Changing a nanobody against an MmcQ/YjbR family protein

The target is an MmcQ/YjbR family DNA-binding protein from Acidobacteriota: MMNAEHFRRIALQMEGAIEGAHMGHPDFRVNGRIFATLHPDLQRGMVKLTPEQQQRFTRENPEMFVPESGAWGRQGCTRVRLDLVGEDALGETITLAWQNTTRKNVVGQAKPKRKTRSIPPSPKR

The starting nanobody, numbered sequentially rather than by an antibody scheme: QVQLQESGGGLVQAGGSLRLSCAVSGITVSSALMYWYRQAPGKQRELVAIINRKGRITYADSAKGRFTISRDNTKNTVYLQMDNLKPEDTAVYYCNAFRRYNSYWGQGTQVTVSS

Structure prediction before any mutation:
């Protein structure tokens, strides 16, 4: 059984990854872009997969991986049940999310500078 | 103690091939999620390939069709066969093991592809 600490540990091992917060939710960013988040209940996470990767993981492990609702889900954002997911699948999906997000900073592609999508981390009291 | 040692790098002409090896001690390669990464000078490290404990393989787009990850459990070694090499494949290649919430890195092996 995985938990939020395991999720955090894996995410922060990725090169250039930093932890922040968005609307009180822990998030994990590389080059200023979110690749993974923890839900406020700390029982679920989110990983930014491609639609192809999402389809593979949801097909293979439908109880562990569920697309997010709406446009986010259609673009590949995928909810992870931390109480059900194994170490392999969690490690794989967080790594893929990180890679997908670092590729968006490749030369010749404008980096999104959206103020509303980046909120400085706030310590929880 | 867990140790990873990459070997097999070197200088090769474009279109050539290399086989990298990652010799592992302290854990069995079949008990860990095994990765190959690479890092070109001044660039961020990038994923190349993953092989999980069950042997399922995932490739980054840059590696698909040209690179092959494999595992030899009797030698406790992970390999990266790299074919049809291009100058943009020039990088230090790193082996990484993830097991029981810990990550272990090798020191890397240099691959240089000349045009």
């Amino acid at each position: 059984m995985m938990n939020a600490e395991h999720f955090r540990r894996i995410a922060l091992q990725m090169e250039g990854a930093i932890e922040g917060a968005h609307m009180g939710h822990p998030d994990f960013r590389v080059n200023g872009r979110i690749f993974a988040t923890l839900h406020p209940d700390l029982q679920r996470g989110m990983v930014k997969l491609t639609p192809e990767q999402q389809q593979r993981f949801t097909r293979e492990n439908p109880e562990m991986f569920v697309p997010e609702s709406g446009a986010w889900g259609r673009q590949g954002c995928t909810r992870v049940r931390l109480d059900l997911v194994g170490e392999d699948a969690l490690g794989e999906t967080i790594t893929l999310a990180w890679q997908n997000t670092t590729r968006k900073n490749v030369v010749g592609q404008a980096k999104p500078k959206r103020k509303t999508r980046s909120i400085p981390p706030s310590p929880k009291r | 103690q867990v140790q990873l040692q990459e070997s097999g790098g070197g200088l090769v002409q474009a279109g050539g091939s290399l086989r990298l090896s990652c010799a592992v001690s302290g854990i069995t390669v079949s008990s860990a999620l095994m990765y190959w990464y690479r890092q070109a000078p001044g660039k961020q490290r990038e994923l190349v390939a993953i092989i999980n404990r069950k042997g399922r393989i995932t490739y980054a787009d840059s590696a698909k069709g040209r690179f092959t990850i494999s595992r030899d459990n009797t030698k406790n070694t992970v390999y990266l066969q790299m074919d049809n090499l291009k100058p943009e494949d020039t990088a230090v290649y790193y082996c990484n093991a993830f097991r029981r919430y810990n990550s272990y890195w090798g020191q890397g092996t240099q691959v240089t592809v000349s045009s």

All structures and outcomes here come from computed models of the complex, not from measurements.

The first step combines R53K in CDR2 with N102T in CDR3, and the design ranks better. The binder's R53 forms a salt bridge with target D88, whereas K53 pairs with the neighboring E87 while still resting against D88. Binder position 102 only grazes target Q13 with either side chain, so the new charge pairing is the likelier explanation, though it is not tested alone. Both changes enter the baseline, the best design so far.

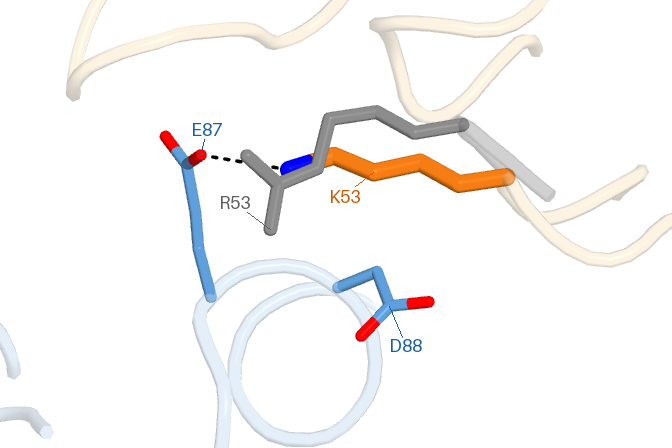
R53K beside target E87 and D88, with the old side chain in gray, the new one in orange and target residues in blue. These views use one predicted model apiece and draw its polar contacts as dashes; a bond that most other predictions lack is treated as absent in the text.

Next come Y35V in CDR1 and R99D in CDR3, which leave the ranking about the same. The binder's Y35 lies against target T95 and hydrogen-bonds to it, while the shorter valine makes no consistent contact. Binder D99 brings a negative charge near target E87, which arginine only brushed. Both look unfavorable on paper, and the contacts do not explain why they are tolerated. The baseline stays.

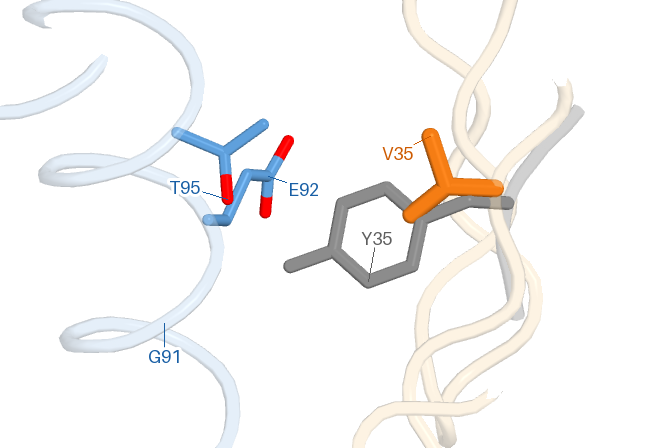
Y35V with target G91, E92 and T95.

K53R with I57W, both in CDR2, is disfavored by the calculation. The restored arginine trades the salt bridge with target E87 for one with D88, which fits a preference for lysine here. Binder W57 keeps the backbone hydrogen bond to target R56, but its bulk may disturb the loop, since the binder's own R56 loses some packing. Neither change is kept.

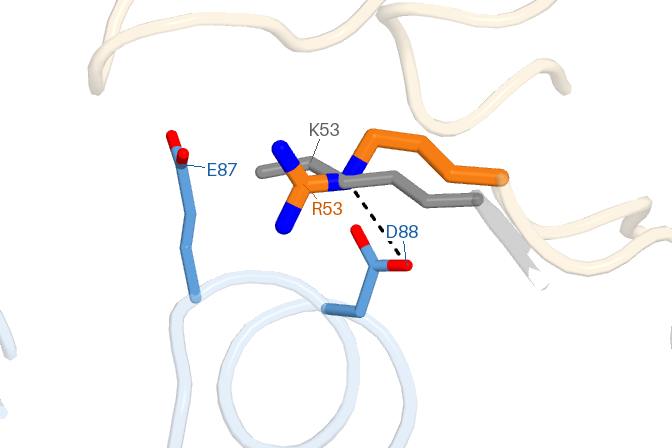
K53R with target E87 and D88.

With L33Y in CDR1 and Y101E in CDR3, the design ranks far worse and is dropped. In the baseline, binder L33 sits against target D88, G91 and E92. Binder Y101 lies along target H6 and R9, hydrogen-bonding to H6 and, through backbone, to Q13 and E87. The variant cannot be placed reliably, so its contacts are unknown. Crowding at 33 or replacing a ring with an acid near E87 could be responsible.

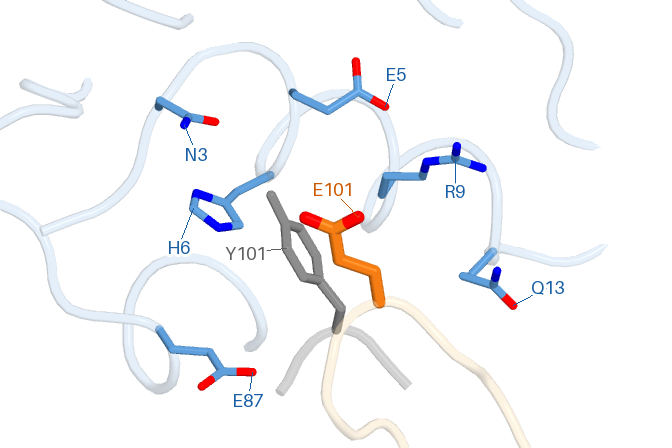
Y101E with target N3, E5, H6, R9, Q13 and E87.

The CDR3 pair F98Y and R100Y underperforms in silico. Binder Y98 touches target I10 and E87 just as phenylalanine does, but adds a hydroxyl with no evident partner beside a nonpolar residue. Binder Y100 loses the backbone hydrogen bond that R100 makes with target E87. Either could carry the cost, and the baseline holds.

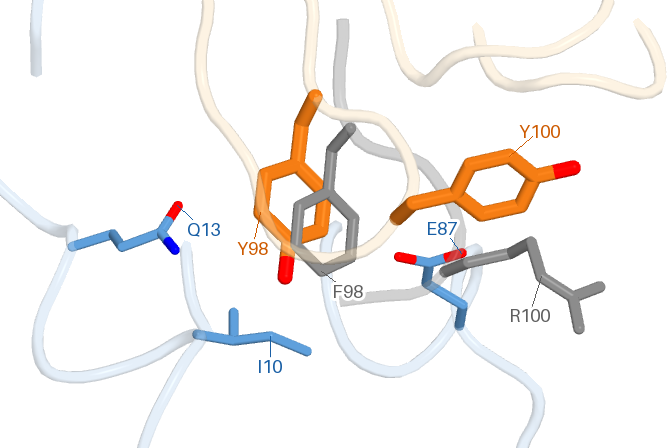
F98Y and R100Y with target I10, Q13 and E87.

L33S and Y35N, both in CDR1, make little difference to the ranking and are not adopted. Binder S33 merely skims target D88, N35 no longer holds T95, and the salt bridge from binder K53 disappears. Binder F98 gains contact with target G91, which may compensate. The large CDR1 side chains seem less necessary than their contacts suggest.

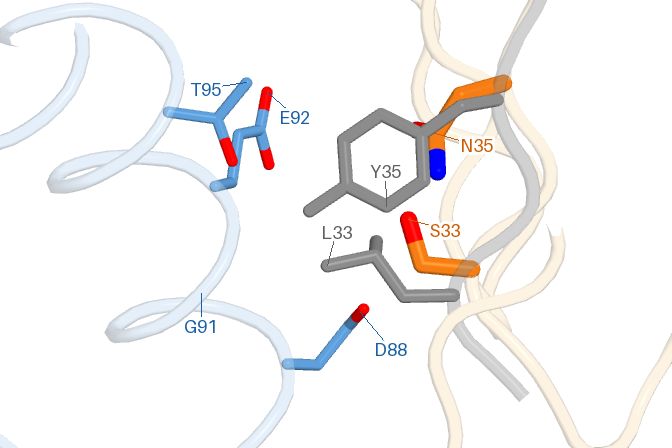
L33S and Y35N with target D88, G91, E92 and T95.

Pairing I57P with Y101R is expected to hurt. Proline, which has no amide hydrogen and constrains the backbone, loses binder position 57's hydrogen bond to target R56. Binder R101 retains the tyrosine's hydrogen bonds but no longer lies against target R9, whose positive charge it shares. Both changes are set aside.

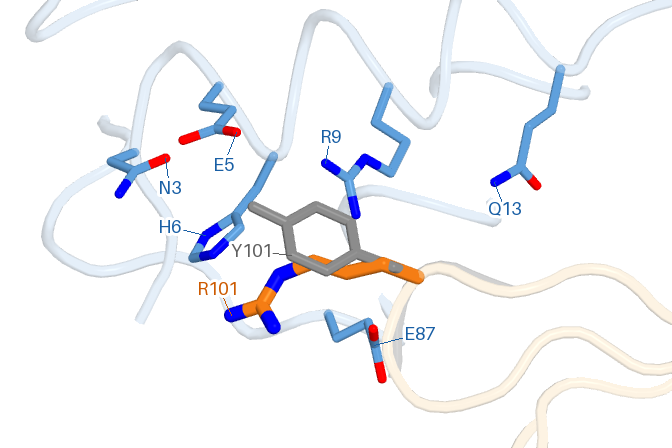
Y101R with target N3, E5, H6, R9, Q13 and E87.

The next step, R56I in CDR2 with F98L in CDR3, ranks far better. The binder's R56 makes a salt bridge with target E60 but also sits near the like-charged target R56, and isoleucine removes both interactions. Binder L98 keeps the contact with target I10 while letting go of E87. Contacts are lost overall, so relief of repulsion or an easier fit for leucine is only an inference. The pair joins the baseline.

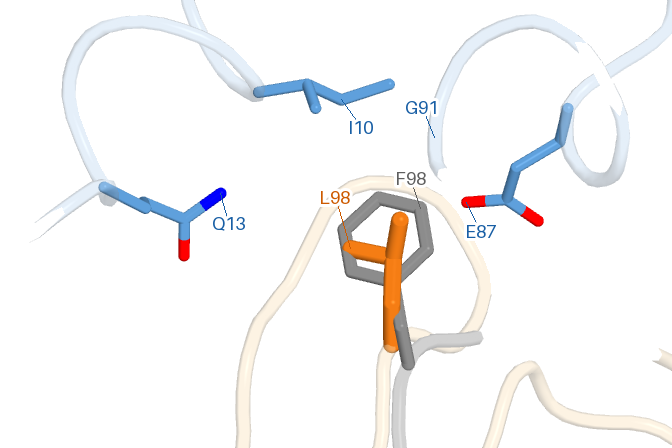
F98L with target I10, Q13, E87 and G91.

For Y35S with T58N in CDR2, the calculation is roughly indifferent. Binder S35 gives up the tyrosine's hydrogen bonds to target T95 and the G91 backbone. Binder N58 stays against target L96 but loses threonine's hydrogen bonds to target R56 and E92. These bonds may contribute little, or a new contact between binder I50 and target T95 may offset them. Nothing is carried forward.

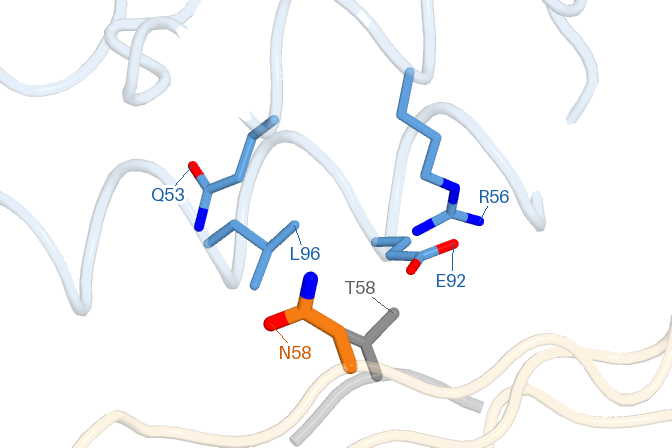
T58N with target Q53, R56, E92 and L96.

R99K together with Y101R ranks worse and is discarded. Binder position 99 remains marginal to target E87. Binder R101 still reaches target M2, H6 and R9, but no longer rests against E87, and binder K53 loses its salt bridge there. Because R99K is conservative, suspicion falls mainly on replacing the tyrosine.

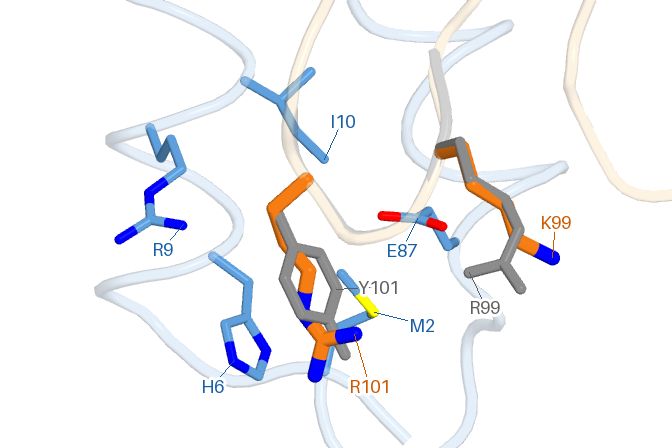
Y101R and R99K with target M2, H6, R9, I10 and E87.

The calculation strongly disfavors I56Q with S103R, so the baseline stands. Binder Q56 makes only glancing contact with target R56 and E60. In CDR3, R103 keeps serine's backbone hydrogen bond to target Q13, adds packing with Q13 and M14, and hydrogen-bonds to T95. These gains do not explain the outcome, although confining a long, charged side chain between the proteins may be costly.

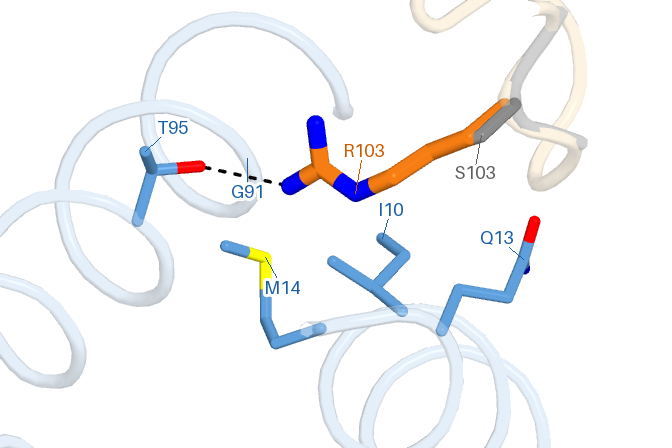
S103R with target I10, Q13, M14, G91 and T95.

K53N and K54N, adjacent in CDR2, underperform by a wide margin and are left behind. Binder N53 keeps the contacts with target D88 but cannot form a salt bridge with E87, while position 54 stays at the fringe of D88. Other variants lose that bridge at little cost, so the broader removal of positive charge facing these acids is the more plausible cause.

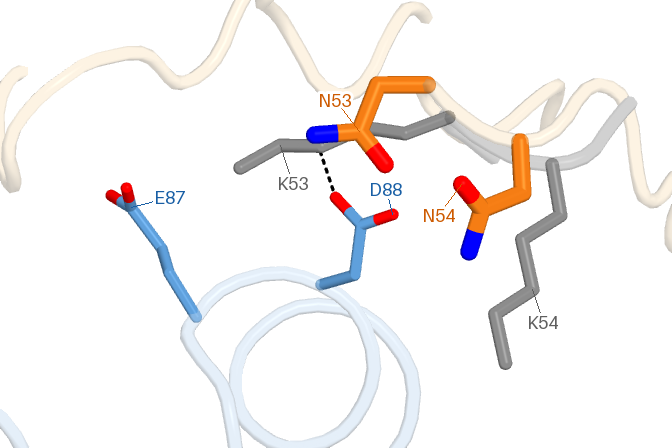
K53N and K54N with target E87 and D88.

Y35I with T102N ranks level with the baseline, which is retained. Binder I35 has only slight contact with target T95 and loses the tyrosine's hydrogen bonds, while N102 gains one to target R9. Undoing N102T without an evident penalty hints that K53 mattered more in the first step.

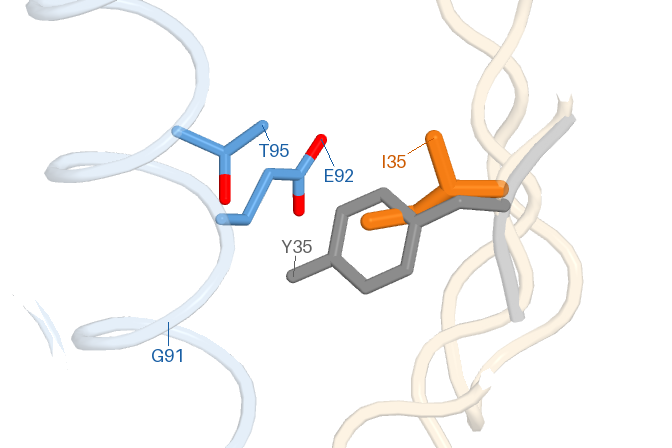
Y35I with target G91, E92 and T95.

I56R combined with R100D outperforms the baseline in silico. Binder R56 regains its salt bridge to target E60, along with its proximity to target R56. Binder D100 keeps the backbone hydrogen bond to target E87 despite their like charges, and binder L33 and K53 now also press against E87. Both changes are kept. The return of arginine suggests that F98L drove the earlier large gain, though no variant isolates it.

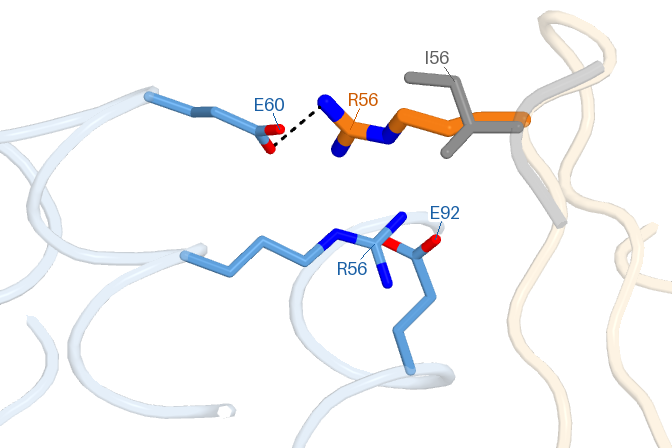
I56R with target R56, E60 and E92.

I50L in CDR2 with Y101M is expected to hurt, and the baseline is unchanged. Binder L50 makes firmer contact with target E92, and M101 adds M2 and R9 to the tyrosine's partners. However, binder L33 and K53 lose packing with target E87, and N52 with E92. A flexible methionine may touch more of the surface yet position the binder less well than a rigid ring.

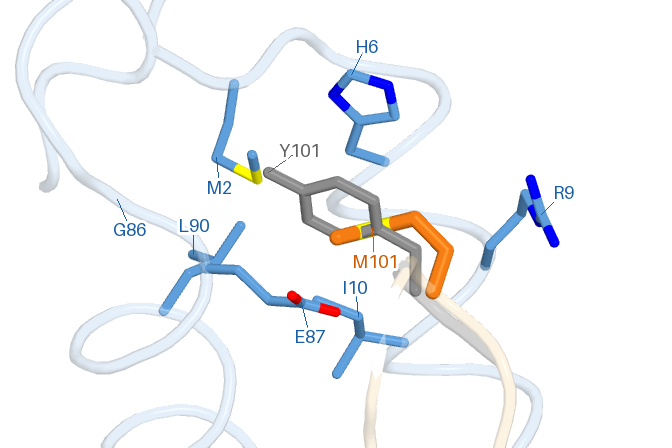
Y101M with target M2, H6, R9, I10, G86, E87 and L90.

With R56H and L98S, the design ranks far worse and is not kept. Binder H56 loses the salt bridge to target E60, and the small, polar S98 leaves target I10 and E87. Since isoleucine at 56 also lacks that bridge and appears in a well-ranked design, losing the nonpolar contact at 98 is the likelier cause.

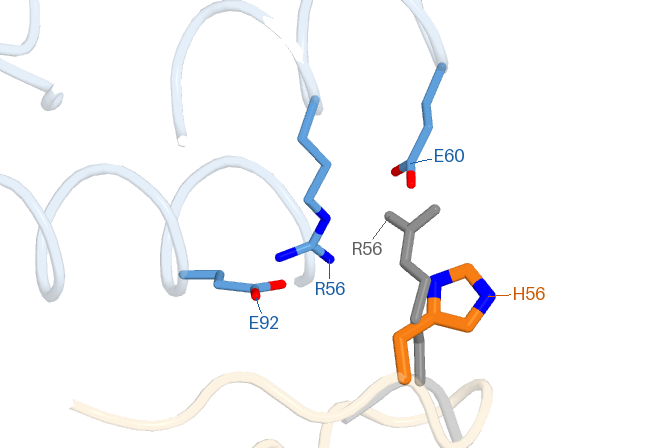
R56H with target R56, E60 and E92.

The best design overall carries R53K, F98L, R100D and N102T, with its original R56 restored. It ranks far better than the start, and its interface is predicted with confidence: QVQLQESGGGLVQAGGSLRLSCAVSGITVSSALMYWYRQAPGKQRELVAIINKKGRITYADSAKGRFTISRDNTKNTVYLQMDNLKPEDTAVYYCNALRDYTSYWGQGTQVTVSS

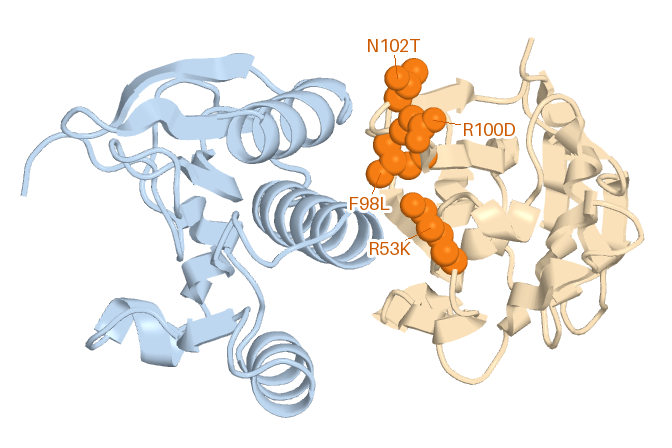
The whole final complex, with the target in pale blue, the binder in pale orange and side chains that differ from the start as orange spheres.

Against this target, the predictions favor a binder that engages the helical surface from H6 to Q13 together with the helix beginning at E87. At binder position 98 they favor a medium-sized nonpolar side chain, leucine, against target I10. At 101 they favor tyrosine, lying against target H6, I10 and E87, with backbone hydrogen bonds to Q13 and E87. Facing target E87 and D88, they favor positive charge in CDR2, particularly lysine at 53. Arginine at binder 56 can pair with target E60, though isoleucine also serves. Binder framework residues Y37, Q44, R45 and L47 contact target W98, N31, E15 and Q99 respectively, but are never varied.

Binder position 35 accepts several smaller side chains, and 100 accepts aspartate with its backbone bond intact. The calculation disfavors designs that replace Y101, remove both lysines at 53 and 54, put serine or tyrosine at 98, put tryptophan or proline at 57, or enlarge S103 to arginine. Because every step changes a pair of residues, these preferences remain inferences about predicted binding.